Trying edits on a helical minibinder for the sulfur carrier protein ThiS

The target is the bacterial sulfur carrier protein ThiS.
Target sequence: MSSPERITVDVNGRPVEVPPGAPVPDVLHAAGIPADRKGIAVALDGAVVPRSQWAETQVDPGAVLEVVTATQGG
The binder is a minibinder of 89 residues, and this is where it started.
Starting binder sequence: SKELKEELLILIKEIKSIIRKFGYKELAKNVESFFRNVIKKSNPDDEESIKNIYKAIYEFFIDLIEESDDEIYYKTKGILKKIKEKINQ

Predicted structure:
């Protein structure tokens, strides 16, 4: 169970607990996705969030993040 | 606008095709699914949200190309130029 000071956010179908008002990079980090890695695209509640806006974009309880990463052998 | 959404859908199909051609089938599928979903949900009258989609496509595609060989870059530079022009309009 999360603490009273934490909210639950869905990241690619997996629940993640973060402090209230966490910005996108913190949510990615909590989901095991290094926010400084190249080739990441993020959508918050169905709306894309460009990387330049990640640090200023905060998540609300029950938010849904969809993340795609470029993972390849090259 | 509605025309910009239609252009975005065509663009995503082209990007999927390029990624698949270079052997990254699962990535191509995931990239198409991700961007198709955000394009579908976008409000065509919200110019800023449409520009954010172009910007996100550009950023992701540039990152992907920088990690790949020169042939991919050479074949995609025209598409990248068009995307950048849409971002700046």
């Amino acid at each position: 169970m999360s603490s009273p000071e934490r909210i639950t956010v869905d990241v690619n179908g997996r629940p993640v607990e973060v402090p209230p008002g966490a910005p996108v990079p913190d949510v990615l980090h909590a989901a095991g996705i290094p926010a400084d890695r190249k080739g990441i695209a993020v959508a918050l509640d169905g709306a894309v969030v460009p990387r330049s806006q990640w640090a200023e974009t905060q998540v609300d309880p029950g938010a849904v993040l969809e993340v795609v990463t470029a993972t390849q052998g090259g | 606008s509605k025309e910009l959404k239609e252009e975005l859908l065509i663009l995503i199909k082209e990007i999927k095709s390029i990624i698949r051609k270079f052997g990254y089938k699962e990535l191509a599928k995931n990239v198409e699914s991700f961007f198709r979903n955000v394009i579908k949900k976008s409000n065509p009258d919200d110019e800023e949200s449409i520009k954010n989609i172009y910007k996100a496509i550009y950023e992701f595609f540039i990152d992907l190309i920088e990690e790949s060989d020169d042939e991919i870059y050479y074949k995609t530079k025209g598409i990248l130029k068009k995307i950048k022009e849409k971002i700046n309009q």
Every structure and every binding result in this talk was computed by a model; none was measured at the bench.

Round one took the starting design as the current lead and introduced p.Phe34Leu/p.Val38Ile/p.Glu67Ala. Binder Phe34, on helix 2, packed against target Ala41, Val42, Ala43, Glu66 and Val68. Val38, a turn further along, only grazed Ala43, Gly46 and Val48, and Glu67 on helix 3 lightly met Lys38 and Gly74. Against the target, the triple edit made for a far worse binder by prediction, so the lead stayed as it was. Leu34 no longer reached Val42 or Ala43, while Ile38 settled on Val48 and Ala67 on Lys38. Leucine is smaller than phenylalanine and has no ring, so it probably covered less of this greasy patch, though the other two edits may share the blame.

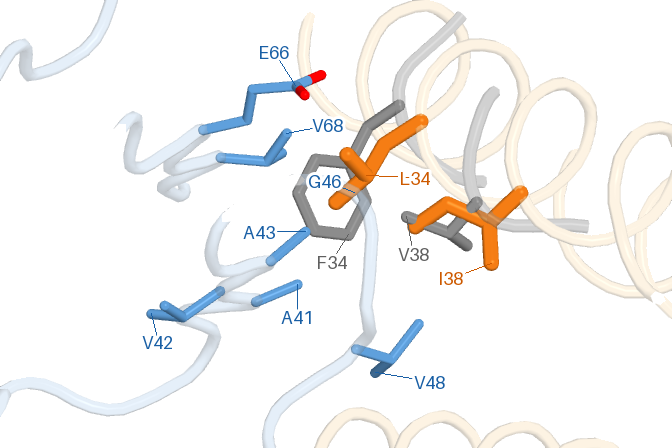
Close-up of p.Phe34Leu/p.Val38Ile near target Ala41, Val42, Ala43, Gly46, Val48, Glu66 and Val68, with the old side chains gray, the new ones orange and the target's residues blue. Here and below, any dashes link polar atoms that lie close in one sampled model; the text counts only contacts that most of the models share.

Round two went back to that same lead with p.Glu32Ala/p.Val38Ala, both on helix 2. Glu32 had no steady contact with the target, and Val38 had only its light touches. Curator note: with this pair in place, the binder was predicted to bind about the same, and the lead was kept. Ala32 still touched nothing, and Ala38 brushed Gly46 and Val48. Binder Ala56 also lost its packing on Val48. Little contact was at stake at either position, which probably explains the small effect.

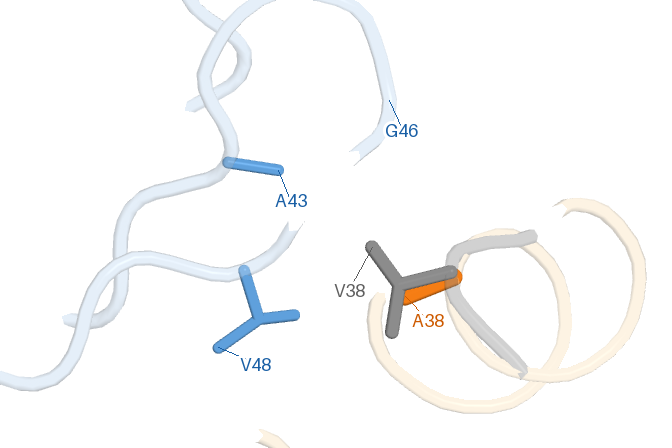
Close-up of p.Val38Ala near target Ala43, Gly46 and Val48.

Next came p.Asn52Gln/p.Ile53Gly on helix 3. Asn52 packed on target Pro50 and hydrogen-bonded to Gln53, while Ile53 packed on Val48. The binder bearing this pair was expected to stick to the target far less well than the current lead, which therefore did not change. The model did not settle on a trustworthy placement for the variant, so its new contacts can't be read. One likely factor is that glycine has no side chain to replace isoleucine's greasy bulk against Val48.

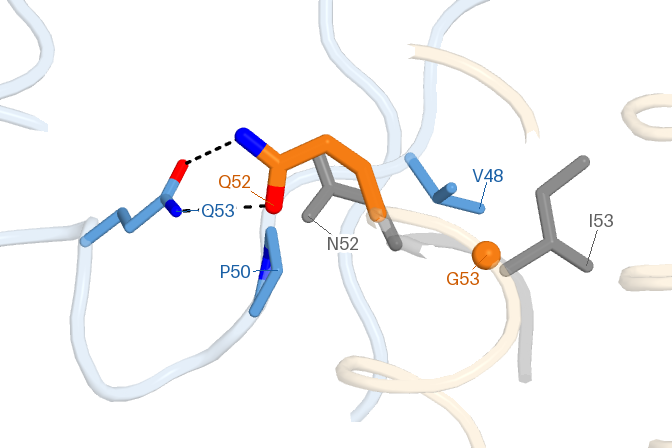
Close-up of p.Asn52Gln/p.Ile53Gly near target Val48, Pro50 and Gln53.

Round four stayed on helix 3 with p.Asn52Phe/p.Asp63His/p.Glu67Gln. Asn52 had the contacts just described. Asp63 packed on target Lys38 and Gly39, and its side chain hydrogen-bonded to the backbone of Gly39; Glu67 lightly touched Lys38 and Gly74. The triple variant was modelled as binding the target worse, probably, and the lead held. Phe52 merely skimmed Val48 and Gln53, His63 kept its packing but not its hydrogen bond, and Gln67 grazed Thr71. Binder Lys55, Glu59 and Phe60 each lost a contact as well. Removing acidic groups beside the positively charged Lys38 may have contributed, but the three edits can't be separated.

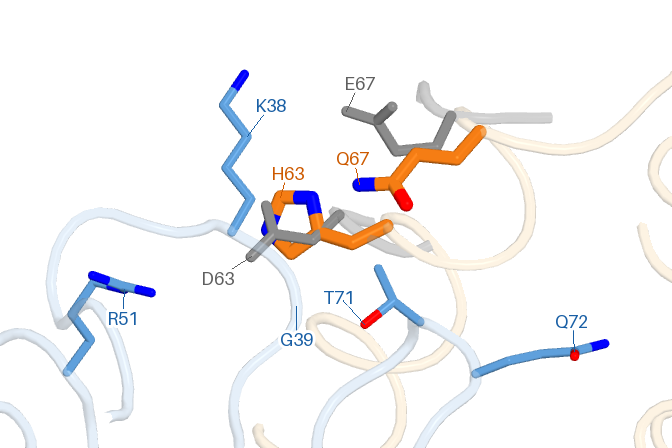
Close-up of p.Asp63His/p.Glu67Gln near target Lys38, Gly39, Arg51, Thr71 and Gln72.

The following round carried p.Asn52Ala/p.Ile53Val/p.Glu66Lys. Asn52 and Ile53 were as before, and the binder's own Glu66, on helix 3, formed a salt bridge with target Lys38. Put simply, this set was predicted to make the binder stick to the target less tightly, and it was not carried forward. Ala52 still packed on Pro50 but lost the hydrogen bond to Gln53, and Val53 still packed on Val48. Lys66 found no steady partner. A lysine facing a lysine swaps attraction for repulsion, which is a reasonable suspect here.

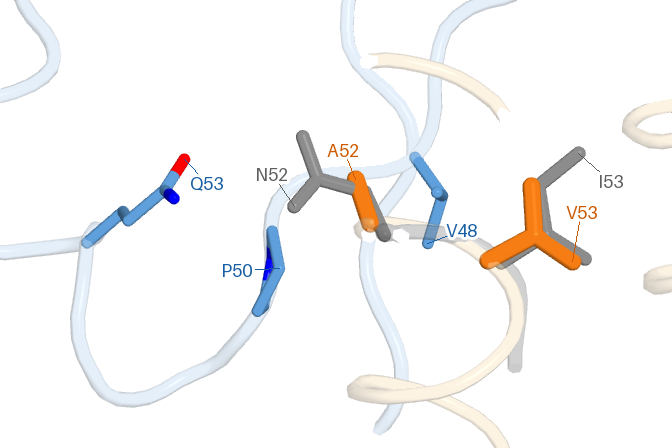
Close-up of p.Asn52Ala/p.Ile53Val near target Val48, Pro50 and Gln53.

Round six tested p.Asn30Glu/p.Lys55Val/p.Ala56Tyr. Asn30, on helix 2, touched target Val68 lightly. On helix 3, Lys55 packed on Pro50 and Ala56 on Val48. Against the target, this combination made for a far worse binder in the model's estimate, and the lead remained in place. Tyr56 actually gained contacts, packing on Ala41, Val48, Val49 and Pro50, with side-chain hydrogen bonds to the backbones of Val42 and Val49. Meanwhile Val55 lost its hold, Asn52 lost both of its contacts, and Ile53 came off Val48. The bulky tyrosine probably displaced its neighbors, so more contact at one position did not mean a better interface.

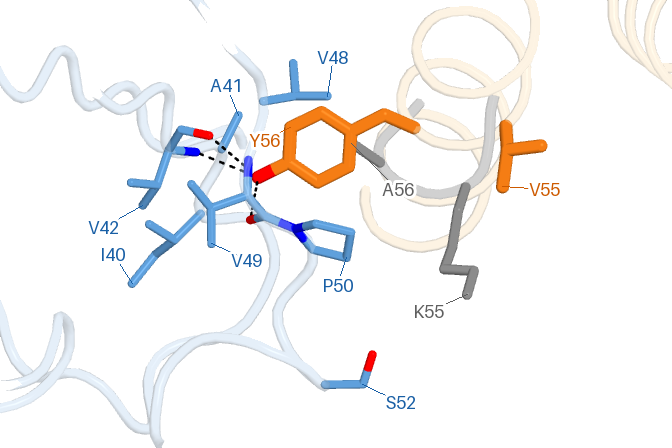
Close-up of p.Ala56Tyr/p.Lys55Val near target Ile40, Ala41, Val42, Val48, Val49, Pro50 and Ser52.

Then came p.Phe34Leu/p.Ala56Leu/p.Glu59Ile. Phe34 covered its greasy patch, Ala56 packed on Val48, and the side chain of Glu59 hydrogen-bonded to the backbone of target Arg51. Curator note: with these three in place, the binder was predicted to bind the target far worse, so nothing was carried over. No reliable placement came out of the model, so the cause can't be traced through contacts. Exchanging charged Glu59 for greasy isoleucine would at least remove the group that made that hydrogen bond.

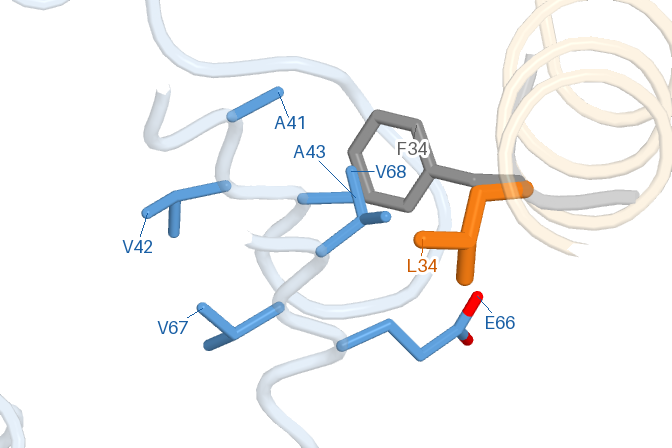
Close-up of p.Phe34Leu, with the variant laid onto the earlier design's pose, near target Ala41, Val42, Ala43, Glu66, Val67 and Val68.

Round eight turned to helix 2 alone, with p.Phe34Tyr/p.Val38Leu. Phe34 was in its usual packing, and Val38 was in light contact with Ala43, Gly46 and Val48. The binder bearing this pair was expected to stick to the target far less well than the current lead, which stood. Again the variant had no dependable pose. Tyrosine keeps the ring but adds a polar hydroxyl, which may suit a mostly greasy patch poorly; the larger Leu38 could also have mattered.

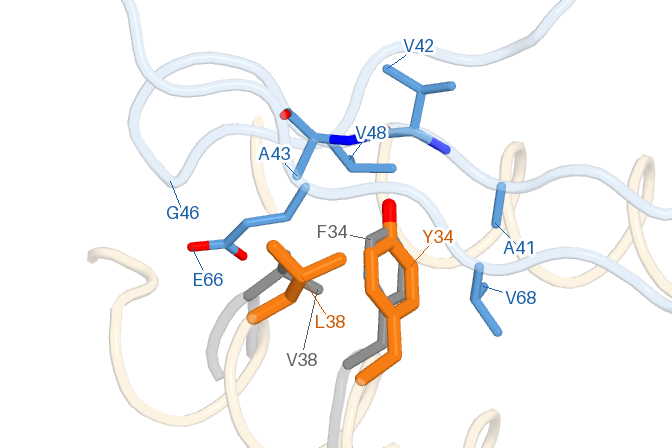
Close-up of p.Phe34Tyr/p.Val38Leu near target Ala41, Val42, Ala43, Gly46, Val48, Glu66 and Val68.

A quieter pair followed, p.Glu59Asp/p.Lys77Glu. Glu59 held its hydrogen bond to the backbone of Arg51, while Lys77, on helix 4, had no steady contact with the target. This variant bound the target about equally, probably, according to the model, and the lead was left alone. Asp59 lost the hydrogen bond, and Glu77 touched nothing. Aspartate is shorter than glutamate, which may be why the contact went, and its loss seemed to cost little here.

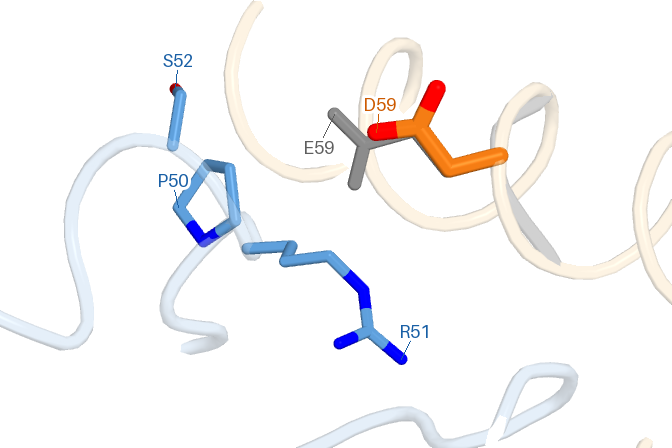
Close-up of p.Glu59Asp near target Pro50, Arg51 and Ser52.

Round ten combined p.Phe34His/p.Val38Ser/p.Asn52Leu. The old residues were the packed phenylalanine, the lightly touching valine, and the asparagine that met Pro50 and Gln53. Put simply, the set was predicted to make this binder stick to the target less tightly, so the lead was unchanged. His34 reached the same target residues as Phe34, and Ser38 packed on Val48 and hydrogen-bonded to its backbone. Leu52 only grazed Pro50 and Gln53, and Phe60 lost its packing on Val68, Thr69 and Ala70. Histidine's more polar ring may be less at home on this patch, though the weakened contacts of Phe60 are just as notable.

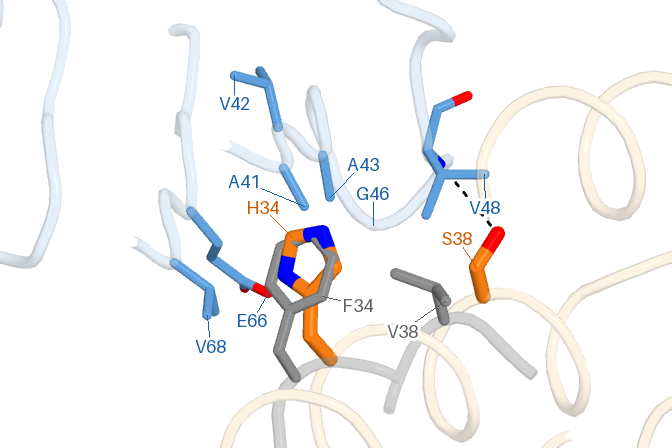
Close-up of p.Phe34His/p.Val38Ser near target Ala41, Val42, Ala43, Gly46, Val48, Glu66 and Val68.

The next edit pair was p.Phe34Met/p.Leu64Glu. Phe34 sat on its patch, and Leu64, on helix 3, lightly touched target Ala70. Against the target, the pair made for a far worse binder, as predicted, and was dropped. Met34 kept all of the old packing except that on target Glu66. Glu64 brushed Lys38, Gly39 and Ala70, and the binder's Glu67 gained a salt bridge with Lys38. Phe60, however, came away from Thr69 and Ala70, and Asp63 lost its hydrogen bond. Methionine lacks the flat aromatic ring, a plausible part of the cost, but Leu64Glu can't be cleared.

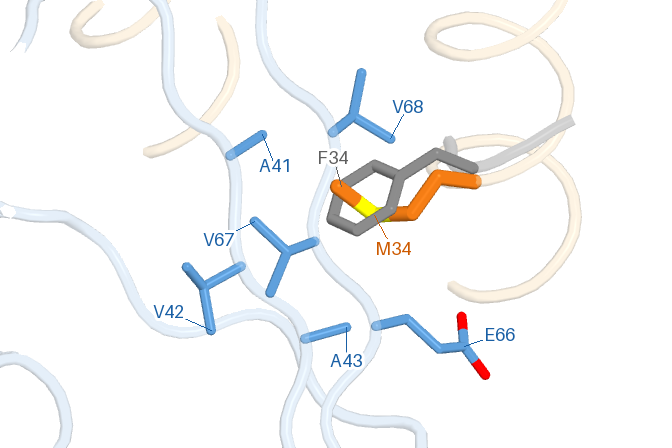
Close-up of p.Phe34Met near target Ala41, Val42, Ala43, Glu66, Val67 and Val68.

Round twelve brought back one familiar edit in p.Phe35Met/p.Glu59Asp. Phe35, on helix 2, lightly touched target Ala41, and Glu59 held the backbone of Arg51. Curator note: with this pair in place, the binder was predicted to bind the target far worse, and the lead carried on. Neither Met35 nor Asp59 made steady contact, and Asn52 lost its hydrogen bond to Gln53. Since Glu59Asp had cost little alongside Lys77Glu, suspicion falls on the loss of the aromatic ring at position 35, although the contacts alone hardly account for so large a drop.

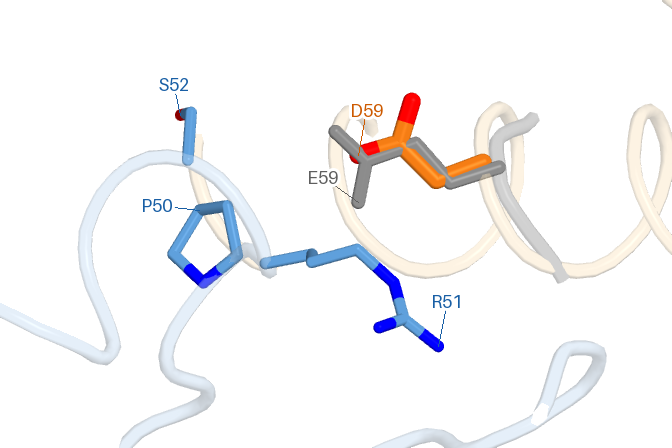
Close-up of p.Glu59Asp near target Pro50, Arg51 and Ser52.

After that came p.Phe60Ser/p.Glu67Phe on helix 3. Phe60 packed broadly on target Gly39, Ile40, Val68, Thr69 and Ala70, and Glu67 lightly met Lys38 and Gly74. The binder bearing this pair was expected to stick to the target far less well than the current lead, so the lead was retained. Ser60 packed only on Ala41, and Phe67 packed on Ala70. Asn52 and Ile53 lost their contacts too. A small polar serine can't fill the space of a phenylalanine, and the new ring at 67 evidently did not make up for it.

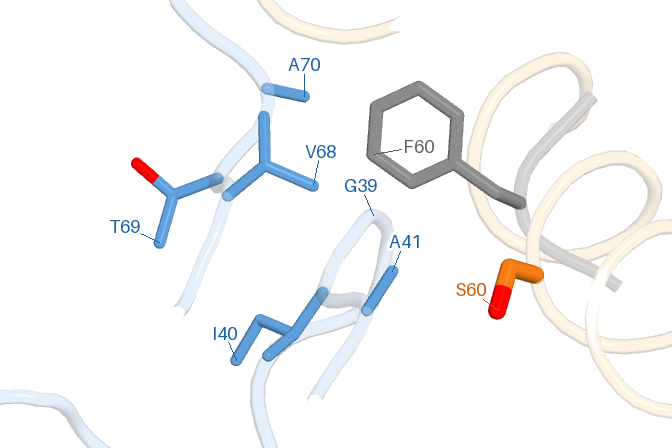
Close-up of p.Phe60Ser near target Gly39, Ile40, Ala41, Val68, Thr69 and Ala70.

Round fourteen spread its edits over three helices with p.Ser17Asp/p.Asn37Lys/p.Lys55Ile. Ser17, on helix 1, had no steady contact. Asn37, on helix 2, hydrogen-bonded to target Glu66, and Lys55 packed on Pro50. This variant bound the target better, probably, by the model's reckoning, and it became the current lead. Lys37 formed a salt bridge with target Glu66, Ile55 still packed on Pro50, and Asp17 touched nothing. Opposite charges at position 37 offer a likely reason, but the gain belongs to the trio as tested.

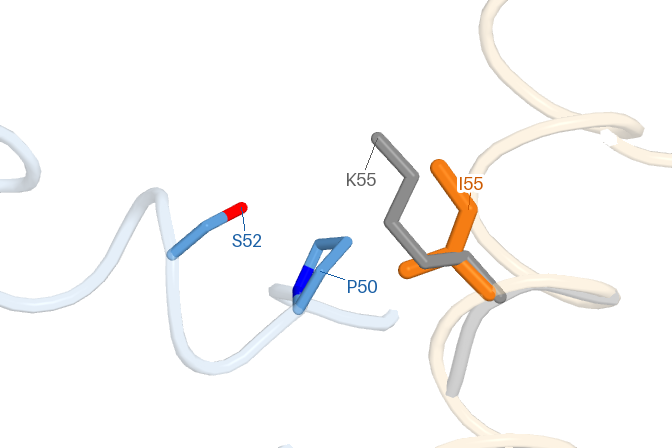
Close-up of p.Lys55Ile near target Pro50 and Ser52.

Working now from that new lead, round fifteen added p.Phe34Val/p.Ile53Val/p.Asp63Glu. Phe34 still covered its five target residues, Ile53 packed on Val48, and Asp63 packed on Lys38 and Gly39 with its hydrogen bond to the Gly39 backbone. Put simply, the set was predicted to make this binder stick to the target far less tightly, and the lead stayed. Val34 packed on Val68 alone, and Val53 held Val48. Glu63 kept the hydrogen bond and added a salt bridge with Arg51. That new salt bridge did not rescue the design; the much smaller side chain at 34 probably left the patch poorly covered.

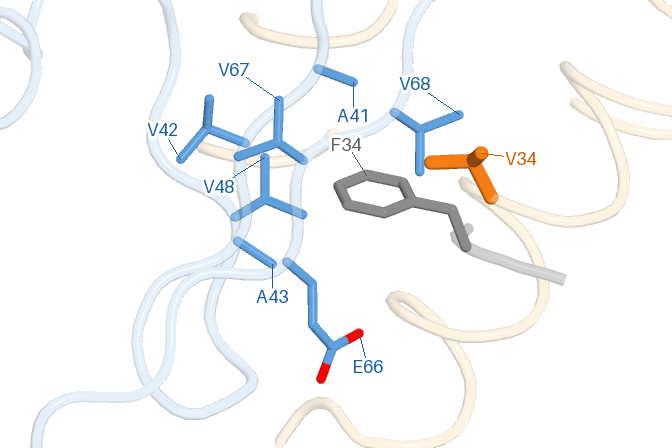
Close-up of p.Phe34Val near target Ala41, Val42, Ala43, Val48, Glu66, Val67 and Val68.

Round sixteen made two side chains smaller, p.Val31Ala/p.Ala56Gly. Val31, on helix 2, lightly touched target Val68, and Ala56 packed on Val48. Against the target, the pair made for a better binder by prediction, and it was carried forward as the new lead. Ala31 kept its light touch, and Gly56 grazed Ala41 and Val48. Val38 and Asn52 now packed on Val48, while Asn52 lost its hydrogen bond to Gln53 and Asp63 lost its own to Gly39. Less bulk at 56 may have let those neighbors move closer, though Val31Ala could have helped.

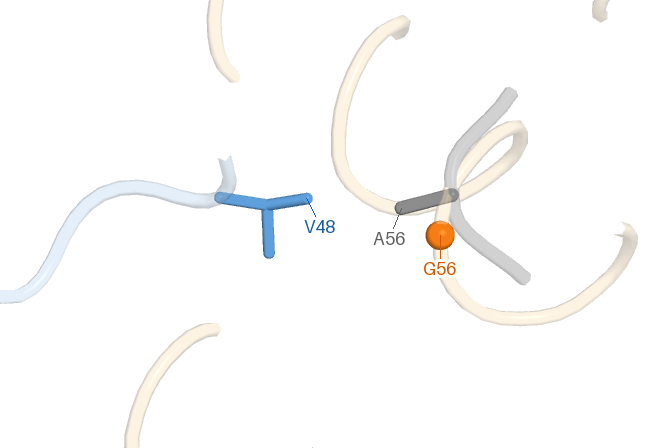
Close-up of p.Ala56Gly near target Val48.

Round seventeen built on that lead with p.Lys13Gly/p.Ala28Gly/p.Lys41Ala. Lys13, on helix 1, and Ala28, on helix 2, had no steady contact, and Lys41, also on helix 2, just brushed target Gly46. Curator note: with these three in place, the binder was predicted to bind the target worse, and they were not kept. None of the new residues held the target steadily, and Asn52 lost its packing on Val48. Alanine is too short to replace lysine's reach, but these few contacts don't fully explain the result.

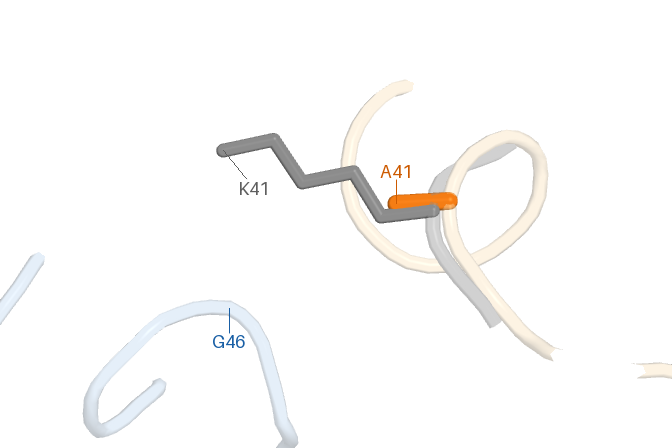
Close-up of p.Lys41Ala near target Gly46.

That leaves the round-sixteen design as the overall best, predicted to bind better than the starting design. It carries p.Ser17Asp/p.Val31Ala/p.Asn37Lys/p.Lys55Ile/p.Ala56Gly.
Final binder sequence: SKELKEELLILIKEIKDIIRKFGYKELAKNAESFFRKVIKKSNPDDEESIKNIYIGIYEFFIDLIEESDDEIYYKTKGILKKIKEKINQ

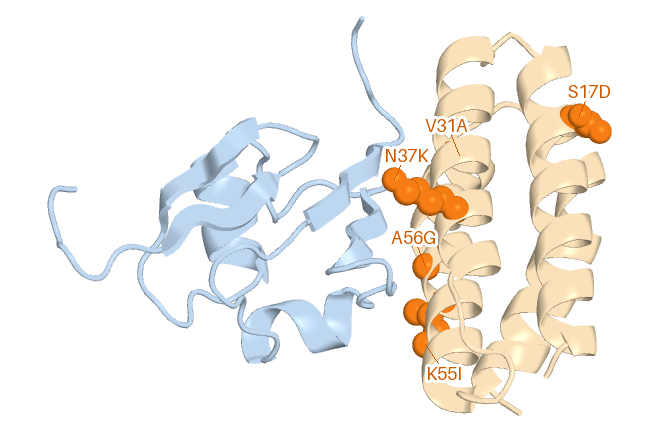
The whole final complex, with the target pale blue, the binder pale orange, and the side chains that differ from the start shown as orange spheres.

So what does this target want from a binder? The predictions favor two aromatic anchors. Phe34 covers the patch formed by target Ala41, Val42, Ala43, Glu66 and Val68, and Leu, Met, Val, Tyr and His all sat in losing sets there. Phe60 spans Gly39 to Ala41 and Val68 to Ala70; only serine was tried in its place, and that set fared far worse. Phe35 also looks worth keeping, on thinner evidence.

Around those anchors, charge should match. A lysine at 37 suits target Glu66, and acidic residues at 63 and 66 suit target Lys38, though every test of these positions came in a mixed set. Near Val48 and Pro50, the predictions favor a slim residue at 56, where glycine was in a winning pair and Tyr and Leu were in heavy losers. Isoleucine works at 55, and asparagine is the safest choice at 52, since Gln, Phe, Ala and Leu all came with losses. Position 38 tolerated alanine, and Glu59Asp was neutral in one pair.

What to avoid, then, is shrinking or adding polarity to the two anchors, placing bulk at 56, or putting a positive charge opposite Lys38. Extra contacts deserve caution too: Tyr56 and Glu63 both gained some, yet their sets were still predicted to bind far worse.